Substitutions in a minibinder against ribosomal protein bS20

The target is bacterial small ribosomal subunit protein bS20.

Target sequence: MANIKSAIKRARQNTKRNALKSSQRATTRTAVKAVLNAVEENNKDSAKEALAKAEKTLDSMAGKKVITKNKASRTKSRLSKKVKALT

Starting binder sequence: SSEAEAAALRKFIATLIEVVKDLRNDVADARREGRRRGGPGARRETREQIQSARQNFIDDVAEAIEDYLAQ

Co-folded model of the target and the binder:
Amino acid sequence: MANIKSAIKRARQNTKRNALKSSQRATTRTAVKAVLNAVEENNKDSAKEALAKAEKTLDSMAGKKVITKNKASRTKSRLSKKVKALT
Amino acid sequence: SSEAEAAALRKFIATLIEVVKDLRNDVADARREGRRRGGPGARRETREQIQSARQNFIDDVAEAIEDYLAQ
């Protein structure tokens, strides 16, 4: 059974873990948004560059289990379709 | 201007629908992966992934609202 000191230690570790996960989610969101912004500007070269960076970020975050592999795949597919629609 | 307002509202609603669908998919994925691995460690990871999906949903909704209000 966890005593009070052990419970406090676990709570602090959970807070640090949540802060890291929040930062990693923000990094992922920023990368995805960069693709969407480039698509909205109708800038194919910028969109392709942003897509390559976003794919690396999504794969990295899936490896760290910040997001699932299926979520990474769905997101890459949606972004790729939007970039391909530029021409 | 009324046409622009209607278009902005439609885009906002479409975004929210996609955000809800993404949450459903994320939760289903987490549960499916947890069932495949099994055991107490997998259950804790499933709960953490669902909690992460809920936080991402909150962030997605906030971003959609901010984007809508900017129009």

All structures here are generated by a model, and all effects on binding are predicted from them rather than measured.

1. The starting binder is the first parent, and it receives D22→E, D26→G and D60→Y. All three aspartates form salt bridges with the target: D22 with R78, D26 with K71 and R74, and D60 with R29. With these substitutions in place, predicted binding falls sharply. The model cannot place the variant reliably. Lost charge pairing and a helix loosened by glycine are both plausible causes.

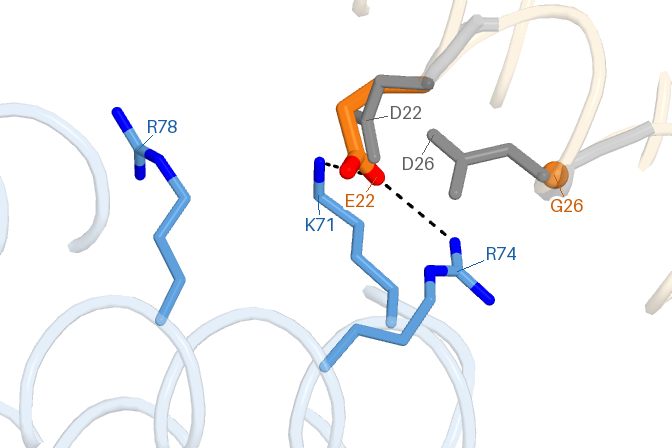
Binder substitutions D22→E and D26→G near target K71, R74 and R78, with old side chains gray, new ones orange and target residues blue. The close-ups each come from a single predicted structure, whose polar contacts are dashed; some don't hold up in repeat predictions, and the text doesn't count them.

2. This round makes D29→Q, E48→W and Q49→L. Binder D29 rests against target T68, hydrogen-bonds to N70 and pairs with R74. Binder Q49 grazes target K65 and T68, while E48 has no steady partner. As far as predicted binding goes, the set is highly detrimental. No dependable arrangement emerges. Disturbing the D29 contacts may contribute, but so may the two new hydrophobic side chains.

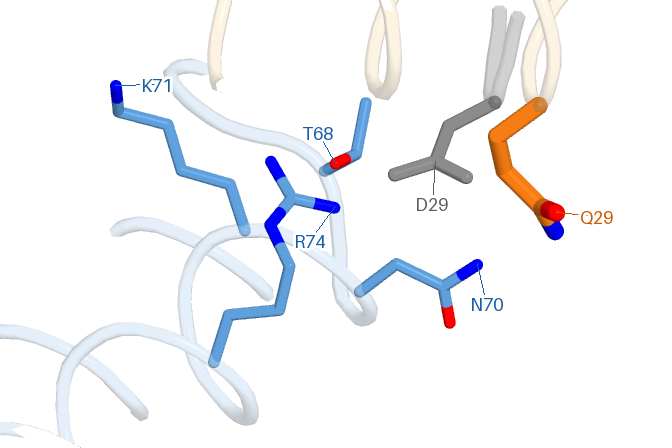
Binder D29→Q with target T68, N70, K71 and R74.

3. Consider T15→S, E48→R, Q55→G and E63→T. Binder Q55 lies against target R25, binder E63 pairs with target R29 and K33, and the other two make no lasting contact. Relative to the parent, predicted affinity is lowered. The binder shifts, G55 loses contact, and T63 hydrogen-bonds to target R29. Binder D29 also loses its hydrogen bond to target N70. A neutral hydroxyl is probably a poor replacement for the glutamate's charge.

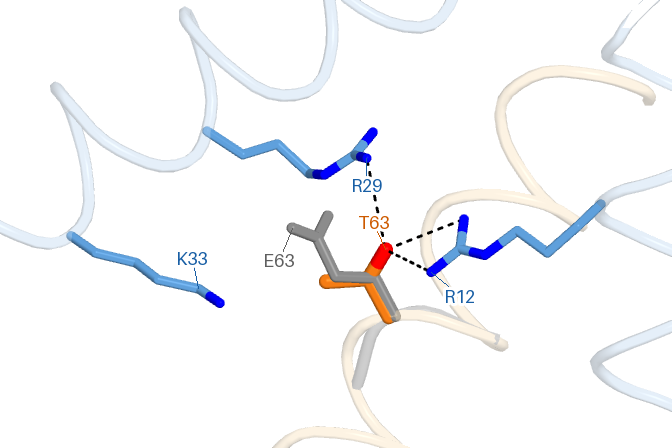
Binder E63→T with target R12, R29 and K33, the parent overlaid on the new pose.

4. Next come D22→N, D26→E and E63→Q, at acids that pair with target R78, K71/R74 and R29/K33, respectively. Relative to the parent, they weaken the modelled association. Binder N22 lets go of target R78, E26 keeps only target K71, and Q63 merely brushes its former partners. Binder D59 takes over from D60 in pairing with target R29. The amides preserve shape but remove charge, which likely matters on this basic surface.

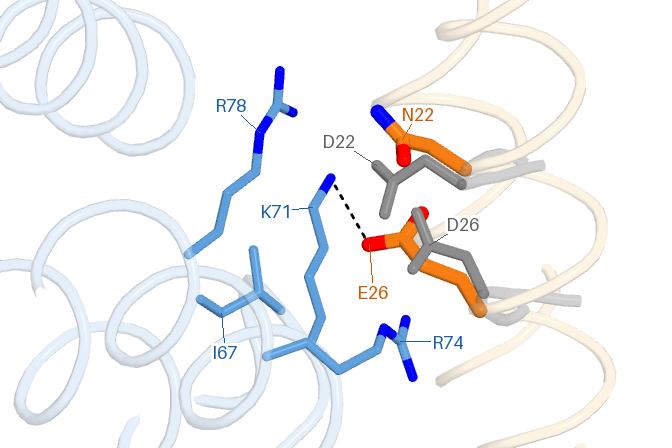
Binder D26→E and D22→N with target I67, K71, R74 and R78.

5. The substitutions are A6→E, D60→E and E63→Q. Binder A6 has no steady contact, D60 pairs with target R29, and E63 with target R29 and K33. There is reason to expect weaker binding from this set. E60 touches target R29 without a salt bridge, Q63 only skims target K33, and E6 finds no partner. Charge added outside the interface apparently does not replace pairing lost within it.

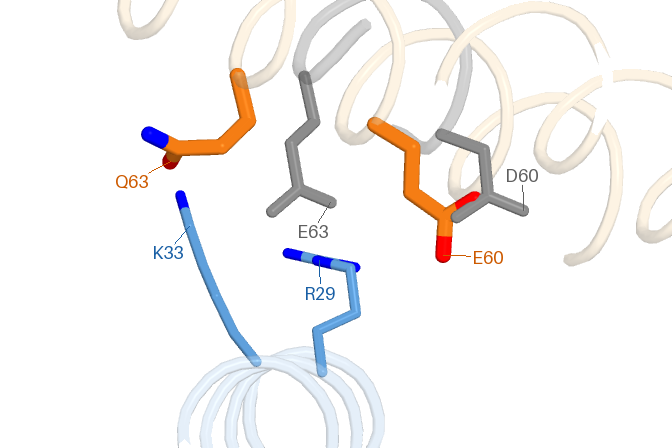
Binder E63→Q and D60→E with target R29 and K33.

6. This round combines E18→D, D26→P and E63→K. The original acids pair with target R78, K71/R74 and R29/K33, respectively. The computed affinity trails the parent's by a wide margin. The binder's position is too uncertain to read contacts. Proline may distort the first helix, and lysine brings positive charge to a site that faced two basic residues.

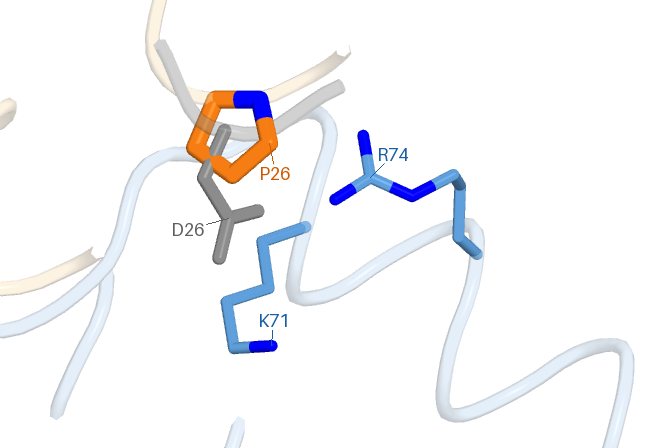
Binder D26→P with target K71 and R74, the variant overlaid on the parent's pose.

7. The parent receives K11→R, D22→L, D29→L and D60→E. Binder K11 grazes target E40, while the aspartates engage target R78, T68/N70/R74 and R29, respectively. With these in place, predicted binding falls steeply. The model settles on no clear complex. Leucine side chains form neither salt bridges nor hydrogen bonds, so they probably leave this polar patch unsatisfied.

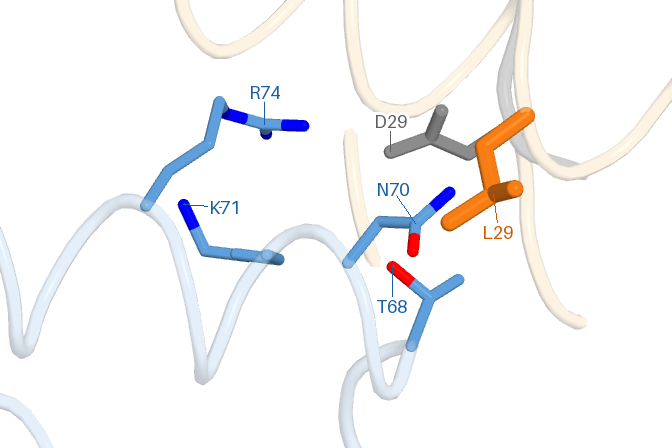
Binder D29→L with target T68, N70, K71 and R74, the variant overlaid on the parent's pose.

8. Here the substitutions are E18→V, E45→N and D60→Q. Binder E18 pairs with target R78, E45 brushes target K65, and D60 pairs with target R29. For predicted binding, the set is roughly neutral, and the parent is kept. Both salt bridges disappear, as does the one between binder E63 and target K33. However, Q60 still lies against target R29, binder D59 now pairs with it, and binder N56 meets target R25. These contacts may offset the losses.

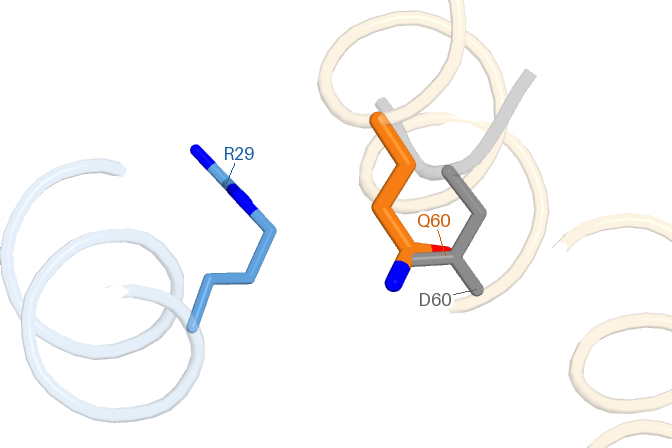
Binder D60→Q with target R29.

9. Consider N25→K, D29→N, Q55→G and E63→T. Binder N25 rests on target R74, D29 engages target T68, N70 and R74, Q55 meets target R25, and E63 pairs with target R29 and K33. Expected affinity is lowered relative to the parent. The binder moves, leaving K25, N29 and G55 with only glancing contacts, while T63 hydrogen-bonds to target R12. Removing two acids and adding a lysine likely reduces attraction to the basic target.

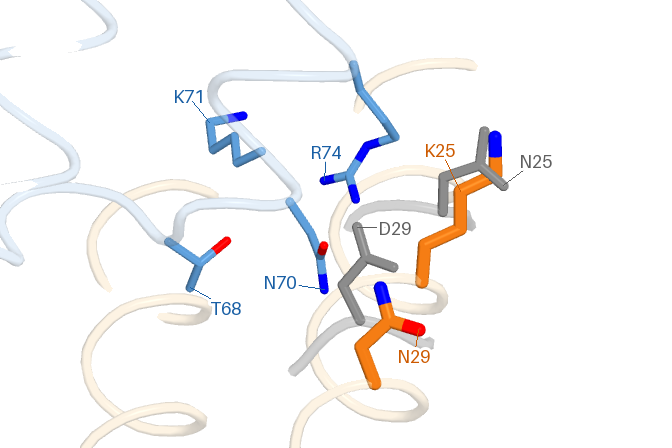
Binder D29→N and N25→K with target T68, N70, K71 and R74.

10. This round makes E18→D, R37→Y and Q49→K. Binder E18 pairs with target R78, R37 sits near the like charge of target K65, and Q49 grazes target K65 and T68. Relative to the parent, the set weakens the predicted association. None of the new side chains holds a contact, and binder D29 slips off target T68. Aspartate may be too short to reach target R78, but round 8 loses that bridge without net cost, so the contacts do not fully explain the result.

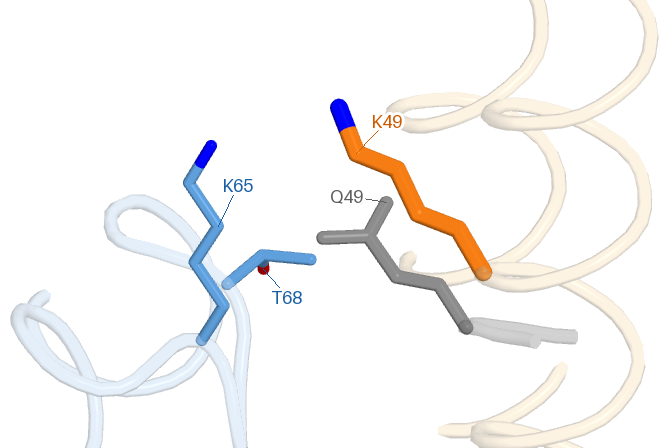
Binder Q49→K with target K65 and T68.

11. The substitutions are S2→N, S52→T, A53→I and N56→E. Binder S2 and A53 have no steady partners, S52 skims target R25 and V66, and N56 hydrogen-bonds to target R29. There is reason to expect much stronger binding, and the variant becomes the parent. In a shifted pose, T52 and E56 settle against target loop residues I67 and T68, and I53 brushes T68. E56 also touches target K71 and hydrogen-bonds to both the backbone and side chain of target T68. Binder D60 replaces D26 as the partner of target K71. The closer fit to the loop is the likely gain, though no single substitution is isolated.

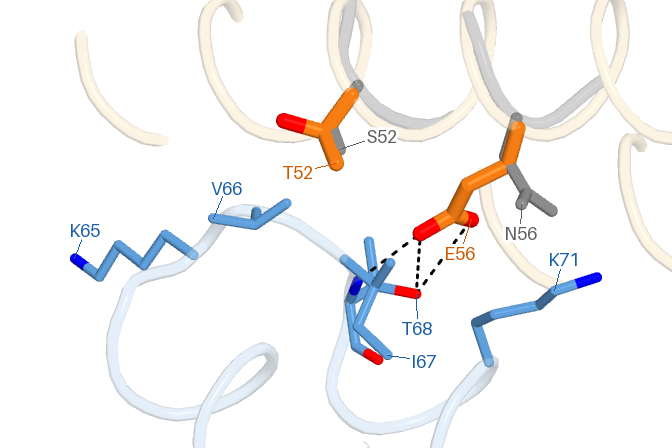
Binder N56→E and S52→T with target K65, V66, I67, T68 and K71, the earlier binder overlaid on the new pose.

12. The new parent receives D26→T, D29→H, E56→Q and E63→Q. Binder D26 and D29 hydrogen-bond to target N70, and D26 also pairs with target R74. E56 holds the target loop, and E63 pairs with target K33. The modelled affinity trails far behind the parent's. No trustworthy placement is found. Removing four acids at once probably strips away too much charge complementarity.

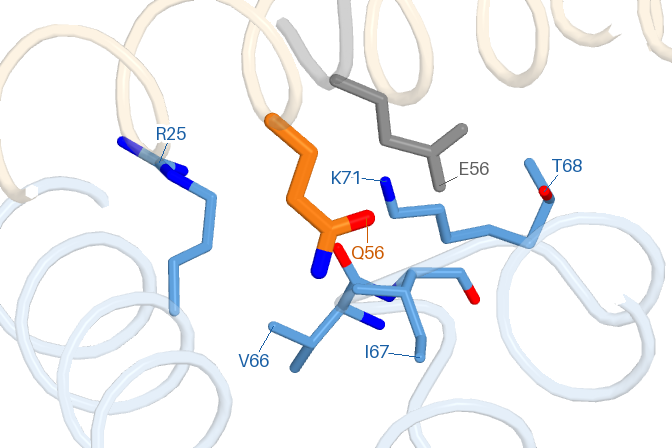
Binder E56→Q with target R25, V66, I67, T68 and K71, the variant overlaid on the parent's pose.

13. Next come L23→F, D29→S and P40→A. Of these binder residues, only D29 has a steady contact, its hydrogen bond to target N70. With the three in place, predicted binding rises, and all are carried forward. S29 keeps the hydrogen bond, binder E18 lies closer against target R78, and binder D26 loses its bond to target N70. Position 29 seems not to need charge in this pose. F23 and A40 make no steady contact and might act through the binder's own structure, so the source of the gain is unclear.

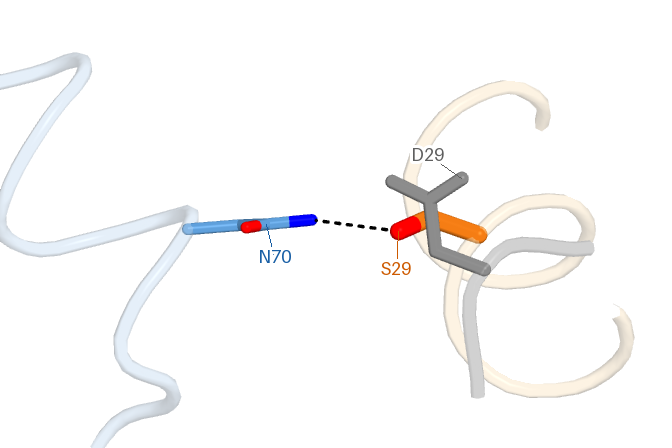
Binder D29→S with target N70.

14. This round combines E18→M, D22→T and E63→R. The three acids pair with target R78, R74/R78 and K33, respectively. As far as computed binding goes, the combination is detrimental. M18 loses contact, T22 touches target R74 without a salt bridge, and R63 sits near the like charge of target R29. Binder D67 also parts from target K33. Lost attraction and added repulsion are the likely reasons.

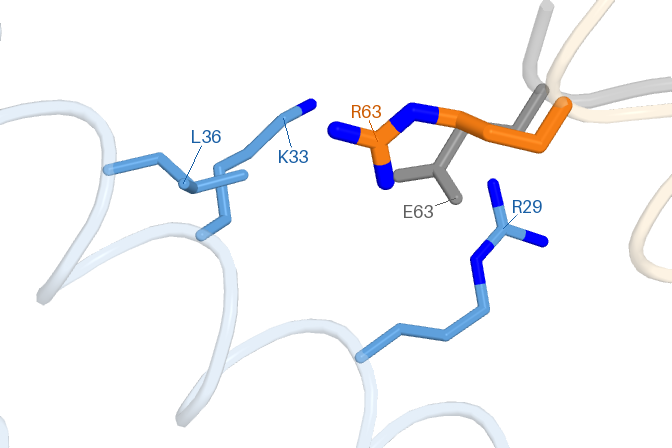
Binder E63→R with target R29, K33 and L36.

15. Consider D26→E, Q49→T, I53→S and E56→Y. Binder D26 pairs with target R74, Q49 and I53 graze target T68, and E56 fits against target I67, T68 and K71. Relative to the parent, predicted affinity is greatly lowered. The model gives no reliable complex. A bulky, neutral tyrosine probably cannot reproduce the glutamate's hydrogen bonds to the loop, although the other substitutions may contribute.

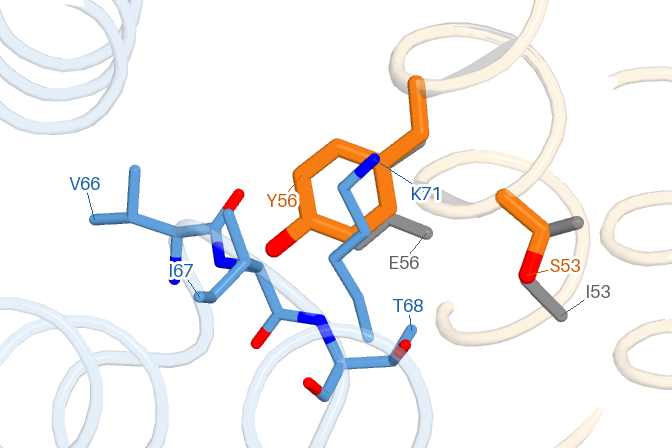
Binder E56→Y and I53→S with target V66, I67, T68 and K71, the variant overlaid on the parent's pose.

16. The substitutions are D26→L, Q49→N, D59→S and D67→L. The aspartates pair with target R74, R25/R29 and K33, respectively, and binder Q49 brushes target T68. The set severely weakens the modelled association relative to the parent. The binding arrangement is unresolved, plausibly because both binder helices lose charged anchors together.

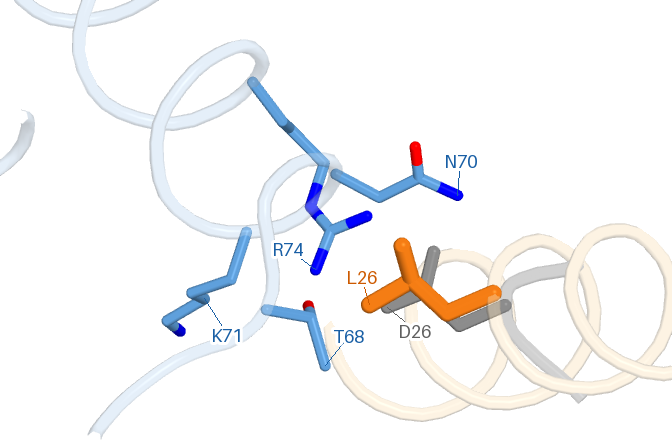
Binder D26→L with target T68, N70, K71 and R74, the variant overlaid on the parent's pose.

17. The parent receives E18→Q, D22→G, S29→A and D60→F. The acids pair with target R78, R74/R78 and K71, respectively, and binder S29 hydrogen-bonds to target N70. There is reason to expect much weaker binding. The variant cannot be positioned with any certainty. Round 8 tolerates neutral residues at 18 and 60, so the cause may lie with G22, A29, the bulk of F60, or the different role of D60 in this pose.

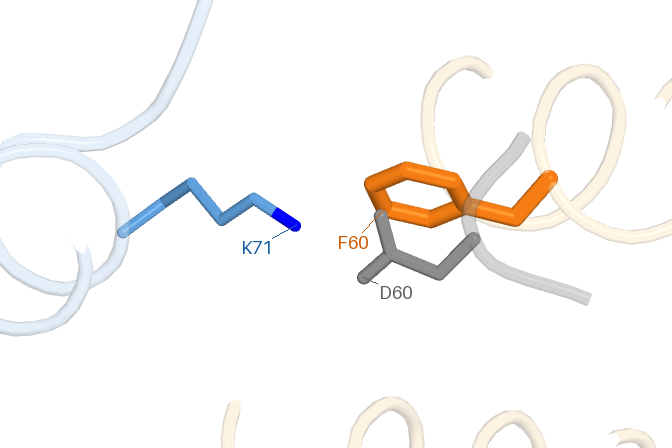
Binder D60→F with target K71.

18. This round makes V19→T, R43→I, Q55→G and E63→D. Binder V19 and R43 have no steady partners, Q55 rests on target R25, and E63 pairs with target K33. The predicted affinity trails that of the parent. D63 pairs with target R12 and R29 instead, and G55 only skims target T15. Binder I58, D59 and E66 gain contacts with target T15, R12 and I8, respectively. These apparently do not repay the losses, and glycine may also destabilize the second helix.

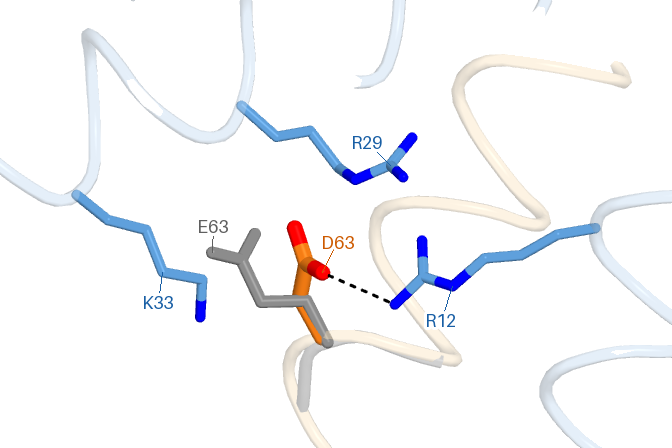
Binder E63→D with target R12, R29 and K33, the parent overlaid on the new pose.

The best design is the variant from round 13, which is predicted to bind far better than the starting binder. It carries S2→N, S52→T, A53→I and N56→E from round 11, together with L23→F, D29→S and P40→A.

Final binder sequence: SNEAEAAALRKFIATLIEVVKDFRNDVASARREGRRRGGAGARRETREQIQTIRQEFIDDVAEAIEDYLAQ

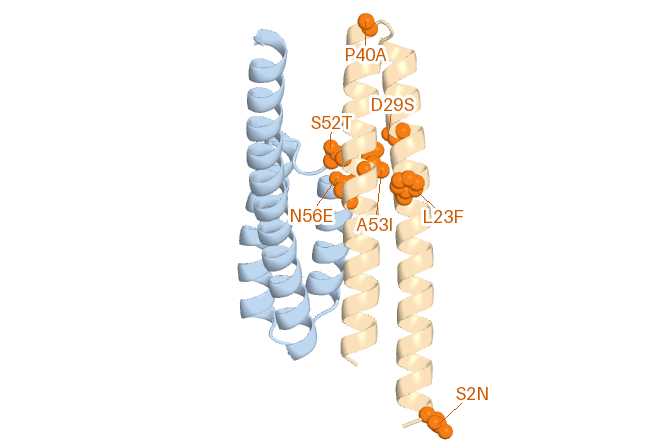
The whole final complex, with the target pale blue, the binder pale orange and side chains that differ from the start shown as orange spheres.

The predictions favor a binder with an acidic face spread over both helices. On the first, E18, D22 and D26 meet target R74 and R78, while a small polar serine at 29 suffices to hydrogen-bond to target N70. On the second, D59 pairs with target R25 and R29, D60 with target K71, and E63 and D67 with target K33, while Q55 rests on target R25. They also favor a close fit to the target loop at I67 and T68, with threonine at binder position 52 for packing and glutamate at 56 for packing and hydrogen bonds.

The predictions generally disfavor removing several interface acids together, though the loss of those at 18 and 60 is tolerated in one variant of the starting binder. They also disfavor a positive residue at 63, glycine or proline at helical contact positions, leucine in place of the interface aspartates, and tyrosine at 56. Even exchanges between aspartate and glutamate can break or redirect a salt bridge, so reach appears to matter alongside charge. Because every round changes several residues, each of these preferences is inferred from combinations.